Interviewer: The target is cobalamin biosynthesis protein CbiX: MTTATYSLLVFHGSARETAGNAATSFADKLRSANCQRDFSICFLRGAEPVLDKAIATVIADGHKKLRLIPLFLLPGSHTSEEIPAIVERFRKENPAVEFEVCECLVHSPQFVDFVADQITRD

The starting nanobody, numbered sequentially, is: QVQLQESGGGLVQAGGSLRLSCAASGRTISTYDAGWFRQAPGKEREFVATISWSGGSTYYTDSVKGRFTISRDNAKNTVYLQMNSLKPDDTAVYYCAAWPAYIVSRNGPKTSGYWGQGTQVTVSS

Designer: All structures and binding outcomes here are computed, not measured.

Interviewer: How does the binder fare with serine in place of Asp33 and isoleucine in place of Tyr59?

Designer: Asp33 forms a salt bridge with target Arg31, while Tyr59 rests against that arginine and hydrogen-bonds to its backbone. The mutant is about as likely to bind, by the model. Ser33 has no steady contact, but Ile59 still lies against Arg31, suggesting the salt bridge is dispensable. Neither mutation is kept.

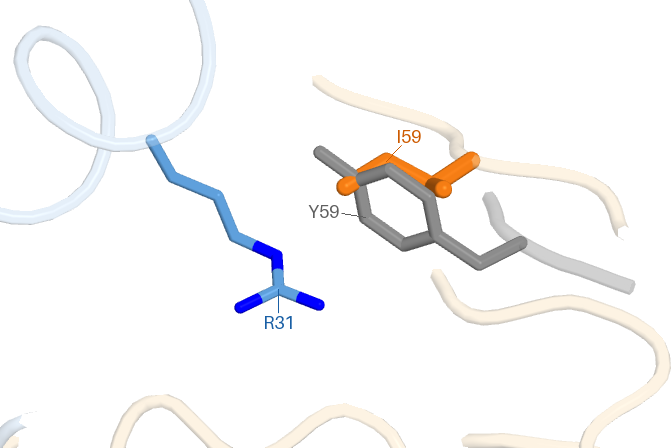
Isoleucine in place of Tyr59 beside target Arg31, with the old side chain gray, the new one orange and the target blue. These views use one predicted model apiece and draw its polar contacts as dashes; the description keeps to bonds found in a majority of the models.

Interviewer: What about glutamate in place of Val104 and asparagine in place of Ser105?

Designer: In CDR3, Val104 touches target Arg31 and pairs backbones with Phe39, while Ser105 hydrogen-bonds to target Asp38. The change is computed to be strongly unfavorable. No reliable pose emerges, though glutamate may suit the greasy surface of Phe39 poorly.

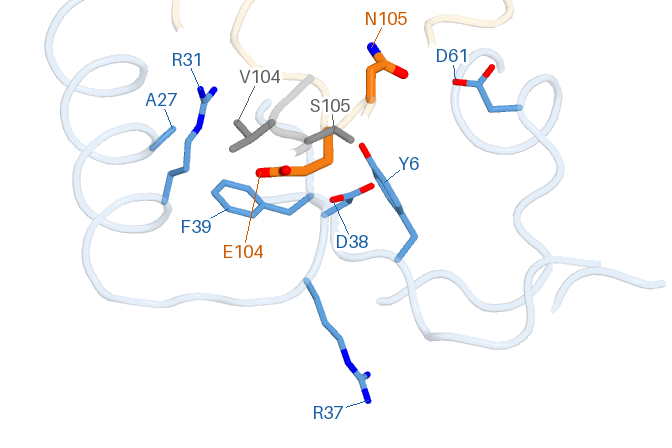
Glu104 and Asn105, overlaid on the earlier pose, near target Arg31, Asp38 and Phe39.

Interviewer: And threonine in place of Ser57, with leucine in place of Tyr102?

Designer: Ser57 grazes target Arg31 and Ser32; Tyr102 touches target Ile41 and Pro49, pairing backbones with Ile41. The result is computed to be neutral, so the start remains the running best. Thr57 meets Arg31, and Leu102 keeps the pairing while reaching target Ala23, Thr24 and Phe43. Contacts lost elsewhere with Arg31 may offset these gains.

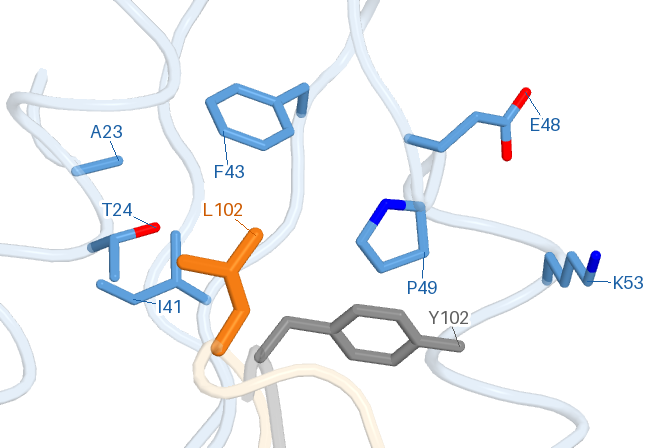
Leucine in place of Tyr102, near target Ala23, Thr24, Ile41 and Phe43.

Interviewer: What happens with isoleucine in place of Thr50 and serine in place of Thr111?

Designer: Thr50 has no steady contact, and Thr111 hydrogen-bonds to target Asp61 through backbone and side chain. This mutant is more likely to bind, by the model, and becomes the running best. Ile50 brushes target Arg31, and Ser111 keeps the side-chain bond. The benefit may be indirect, since binder Tyr59 gains hydrogen bonds to the target's Ser32 and Asp28 backbone, but neither mutation can be credited alone.

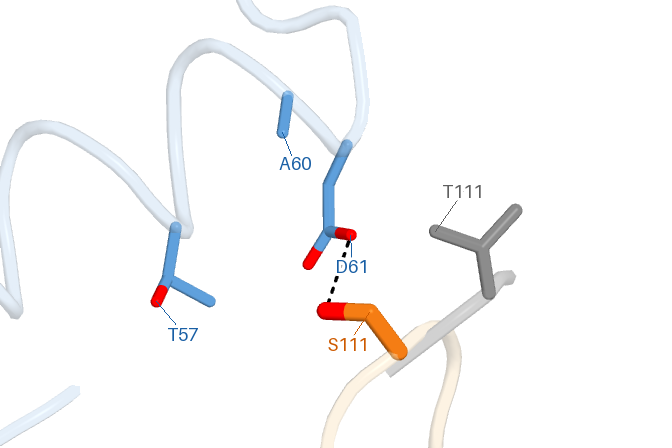
Serine in place of Thr111, near target Thr57, Ala60 and Asp61.

Interviewer: How about glutamine in place of Asp33 and histidine in place of Val104?

Designer: Asp33 pairs its charge with target Arg31, and Val104 nestles among target Ala27, Arg31 and Phe39. The combination is computed to be unfavorable. Both new residues hydrogen-bond to Arg31, but binder Arg106 and Asn107 lose their bonds to target Asp38. The larger histidine may displace the loop.

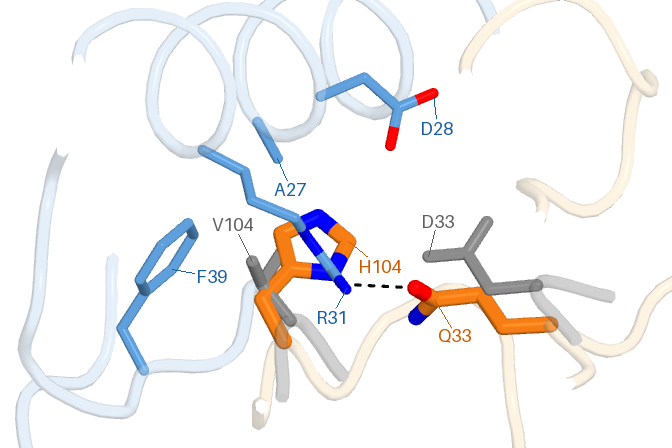
The mutations to His104 and Gln33, near target Ala27, Arg31 and Phe39.

Interviewer: And arginine in place of Asn107?

Designer: Asn107 hydrogen-bonds to target Asp38. By the model, the mutant is about equally likely to bind, and it is not kept. Arg107 only skims Asp38 despite their opposite charges, so the original bond probably matters little.

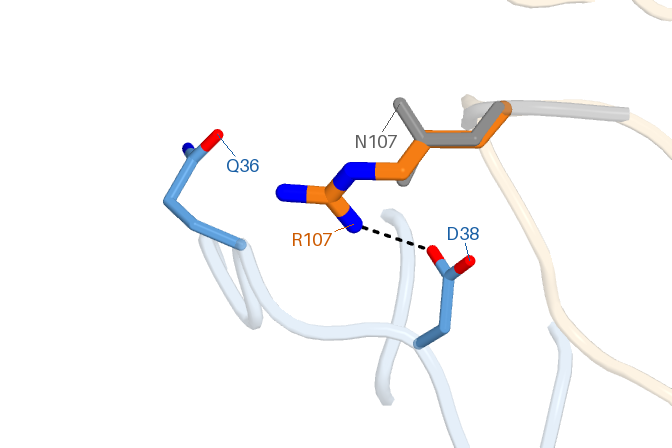
Arginine in place of Asn107, near target Gln36 and Asp38.

Interviewer: What of histidine in place of Val104 with alanine in place of Ser105?

Designer: Val104 sits against target Ala27, Arg31 and Phe39, and Ser105 bonds to target Asp38. This one is less likely to bind, by the model. His104 keeps valine's contacts and adds others, but Ala105 has no hydroxyl for Asp38, and binder Asn107 lets go too. Both histidine mutants lose ground, hinting that compact valine fits better, though neither isolates it.

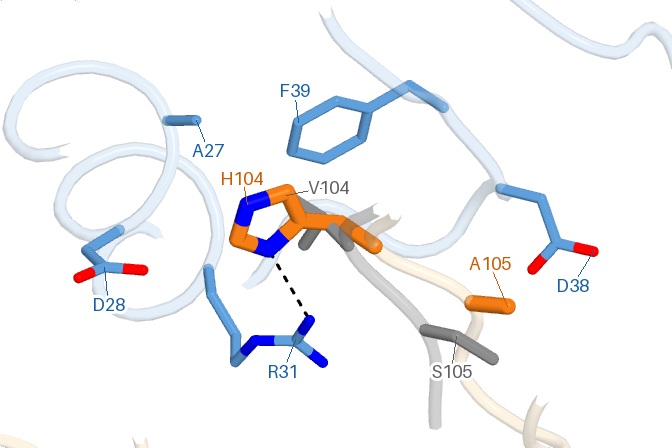
The mutations to His104 and Ala105, near target Arg31, Asp38 and Phe39.

Interviewer: Suppose there is glutamate in place of Lys110 and lysine in place of Ser112.

Designer: Lys110 lies against target Asp61, and Ser112 just reaches target Thr57. The pair is computed to be very unfavorable, with no trustworthy placement. Repulsion between Glu110 and Asp61 is a plausible cause.

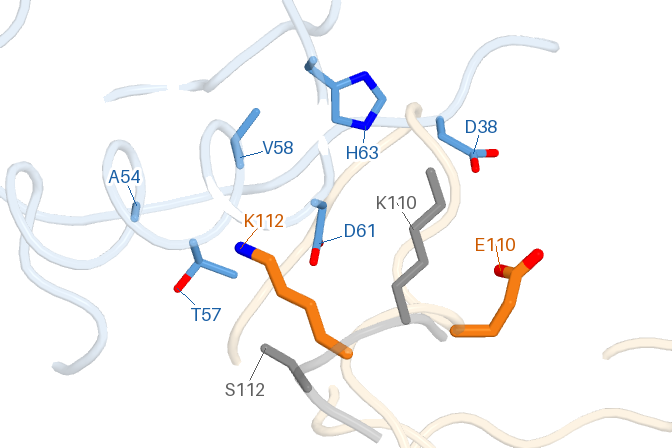
Glu110 and Lys112, overlaid on the earlier pose, near target Thr57, Asp61 and His63.

Interviewer: What about glutamate in place of Ser57 and arginine in place of Ser105?

Designer: These serines hydrogen-bond to target Asp28 and Asp38, respectively. The mutant is far less likely to bind, by the model. Glu57 bonds to target Ser32 and Arg105 forms a salt bridge with target Asp61, yet binder Tyr59 and Val104 lose contacts with the helix carrying Asp28. The longer side chains may disturb that fit.

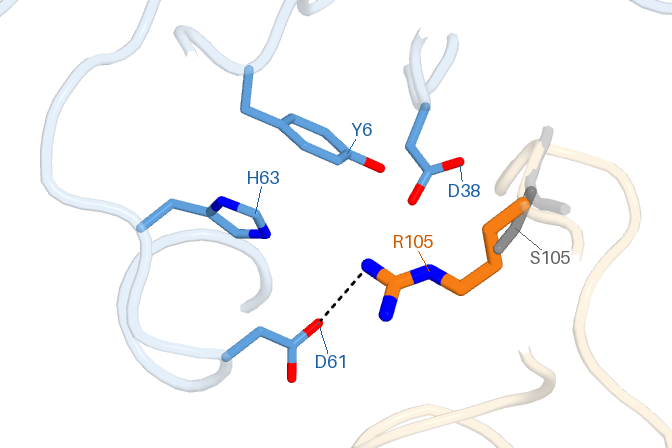
Arginine in place of Ser105, near target Tyr6, Asp38 and Asp61.

Interviewer: And tryptophan in place of Tyr59, with glycine in place of Tyr102?

Designer: Tyr59 contacts target Asp28, Arg31 and Ser32; Tyr102 meets target Ile41 and Pro49. The change is computed to be strongly favorable, giving a new running best. Trp59 covers Asp28 and Arg31 and hydrogen-bonds to Ser32, while Gly102 keeps the backbone pairing with Ile41. Binder Ile50 now presses on Arg31, and binder Ile103 gains a backbone bond to it and touches target Ser40. The broader ring and trimmer loop may together allow closer seating.

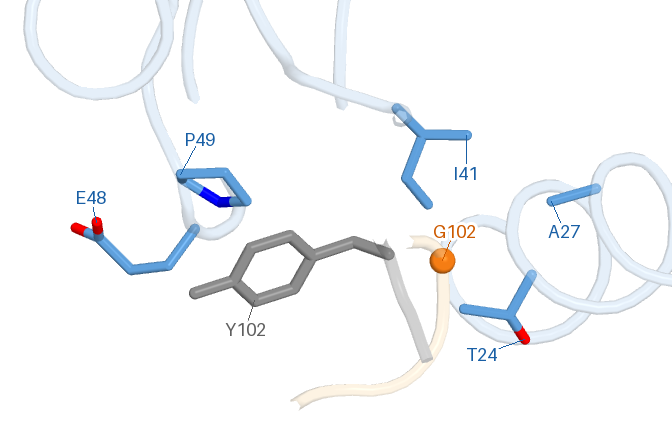
Glycine in place of Tyr102, near target Thr24, Ile41 and Pro49.

Interviewer: How does aspartate in place of Ile50 fare, with histidine in place of Arg106?

Designer: Ile50 leans on target Arg31, and the backbone of Arg106 bonds to target Asp38. By the model, the mutant is much less likely to bind. Asp50 forms a salt bridge with Arg31, but the pose shifts, His106 has no steady contact, and binder Trp59 and Ile103 lose contacts with Arg31. Nonpolar packing there may be worth more than charge pairing.

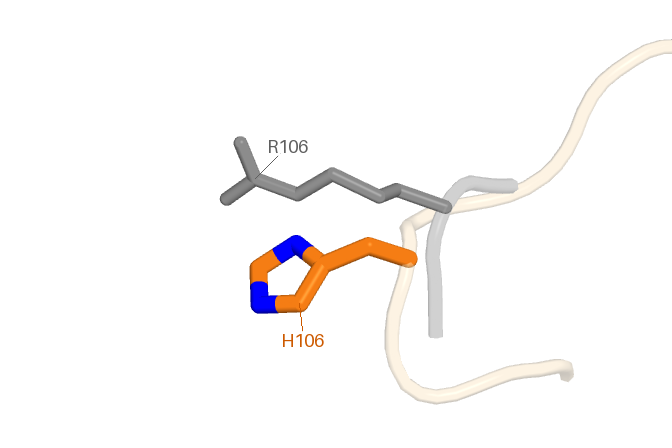
Histidine in place of Arg106, with the old binder overlaid on the new pose and no target residue near enough to draw.

Interviewer: What about tyrosine in place of Trp59 and glycine in place of Lys110?

Designer: Trp59 spans target Asp28, Arg31 and Ser32; Lys110 touches target Asp61 and bonds to its backbone. This is computed to be highly unfavorable. No dependable pose results, perhaps because separate parts of the interface are loosened at once.

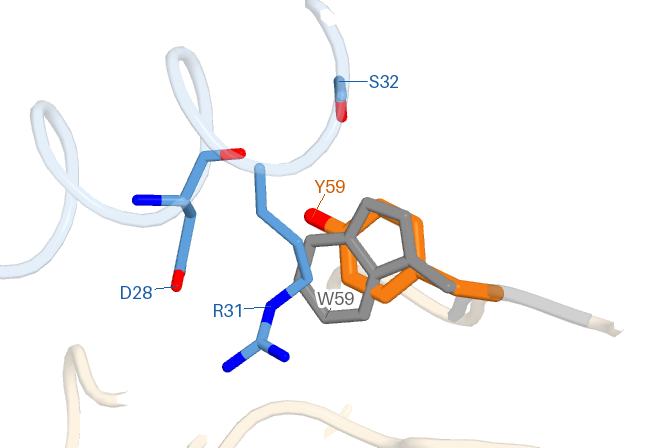
Tyrosine in place of Trp59, overlaid on the earlier pose, near target Asp28, Arg31 and Ser32.

Interviewer: And leucine in place of Ile103, with aspartate in place of Ser111?

Designer: Ile103 contacts target Arg31 and Ser40, and Ser111 hydrogen-bonds to target Asp61. The mutant is far less likely to bind, by the model, and cannot be placed with confidence. Asp111 may repel Asp61, although leucine's different branching could also contribute.

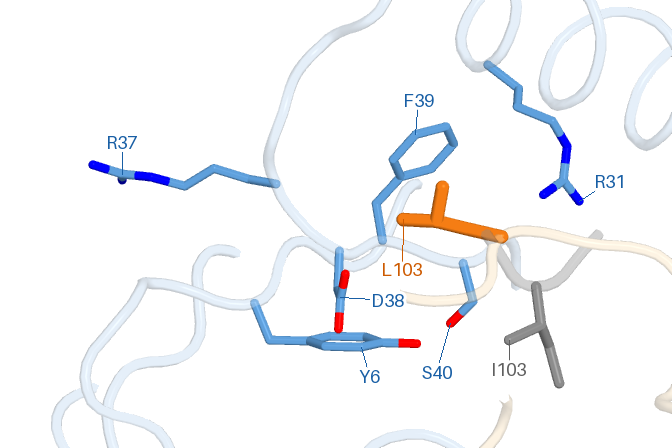
Leucine in place of Ile103, overlaid on the earlier pose, near target Arg31, Phe39 and Ser40.

Interviewer: What follows from glutamine in place of Asp33 and threonine in place of Trp59?

Designer: Asp33 now sits near the like-charged target Asp28, while Trp59 covers Asp28 and Arg31. The pair is computed to be strongly unfavorable. Gln33 grazes Arg31 and Thr59 hydrogen-bonds to it, but binder Ile50 and Ile103 lose their hold there. Losing the ring probably outweighs any relief from repulsion.

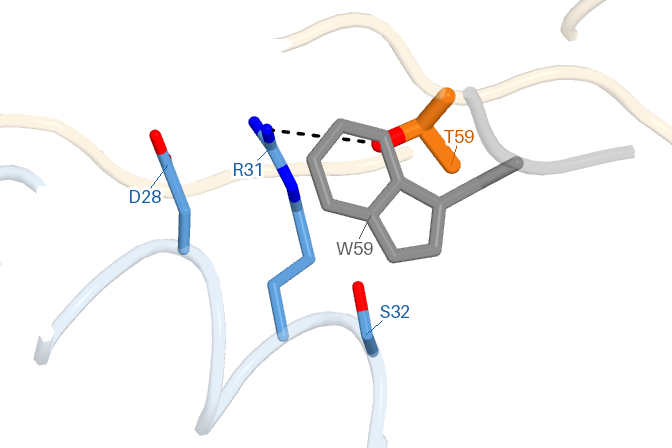
Threonine in place of Trp59, near target Asp28, Arg31 and Ser32.

Interviewer: How about glutamine in place of Ser105?

Designer: Ser105 hydrogen-bonds to target Asp38. The mutant is more likely to bind, by the model, and becomes the running best. Gln105 lies against Asp38 and target Tyr6, hydrogen-bonding to the latter. It seems to supply extra reach without adding charge.

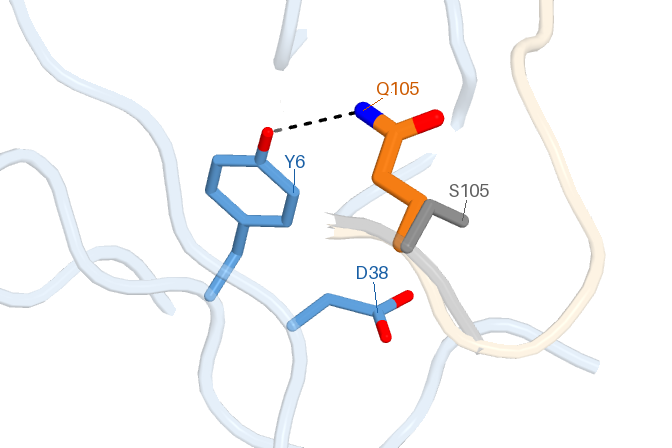
Glutamine in place of Ser105, near target Tyr6 and Asp38.

Interviewer: And tyrosine in place of Trp59, on its own?

Designer: Trp59 still covers target Asp28 and Arg31 and bonds to Ser32. The mutation is computed to be unfavorable. Tyr59 hydrogen-bonds to Asp28 and Ser32, and binder Asp33 regains its salt bridge, but binder Ile103 loses its backbone bond to Arg31. Tryptophan itself therefore contributes, probably through its broader surface.

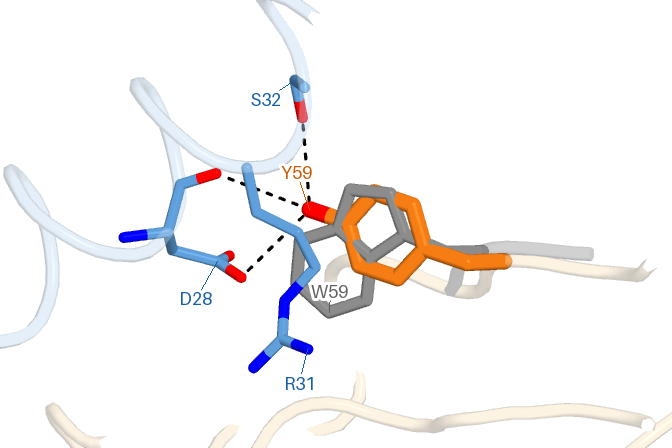
Tyrosine in place of Trp59, near target Asp28, Arg31 and Ser32.

Interviewer: Which design is best overall?

Designer: The one carrying Ile50, Trp59, Gly102, Gln105 and Ser111. It is far more likely to bind than the start, by the model, and its interface is confidently predicted. Its sequence is: QVQLQESGGGLVQAGGSLRLSCAASGRTISTYDAGWFRQAPGKEREFVAIISWSGGSTWYTDSVKGRFTISRDNAKNTVYLQMNSLKPDDTAVYYCAAWPAGIVQRNGPKSSGYWGQGTQVTVSS

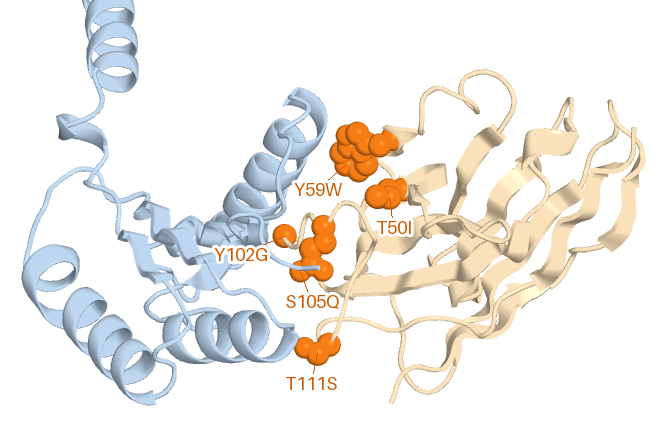
The whole final complex, with the target pale blue, the binder pale orange and side chains that differ from the start as orange spheres.

Interviewer: What does this target want from a binder?

Designer: The predictions favor packing around the target's helical Arg31, with tryptophan at binder position 59 and, less certainly, nonpolar isoleucine at 50 and compact valine at 104. They favor a CDR3 whose backbone pairs with the target strand at Phe39 and Ile41, which needs no side chain at binder position 102. Neutral polar groups suit binder positions 105 and 111, with glutamine reaching target Tyr6 and serine bonding to target Asp61, which binder Lys110 also touches.

They disfavor shrinking Trp59. From paired mutations only, they also caution against acids at binder positions 50, 57, 104, 110 and 111, histidine at 104 and arginine at 105. A new salt bridge appears to be a poor trade when it costs packing around Arg31.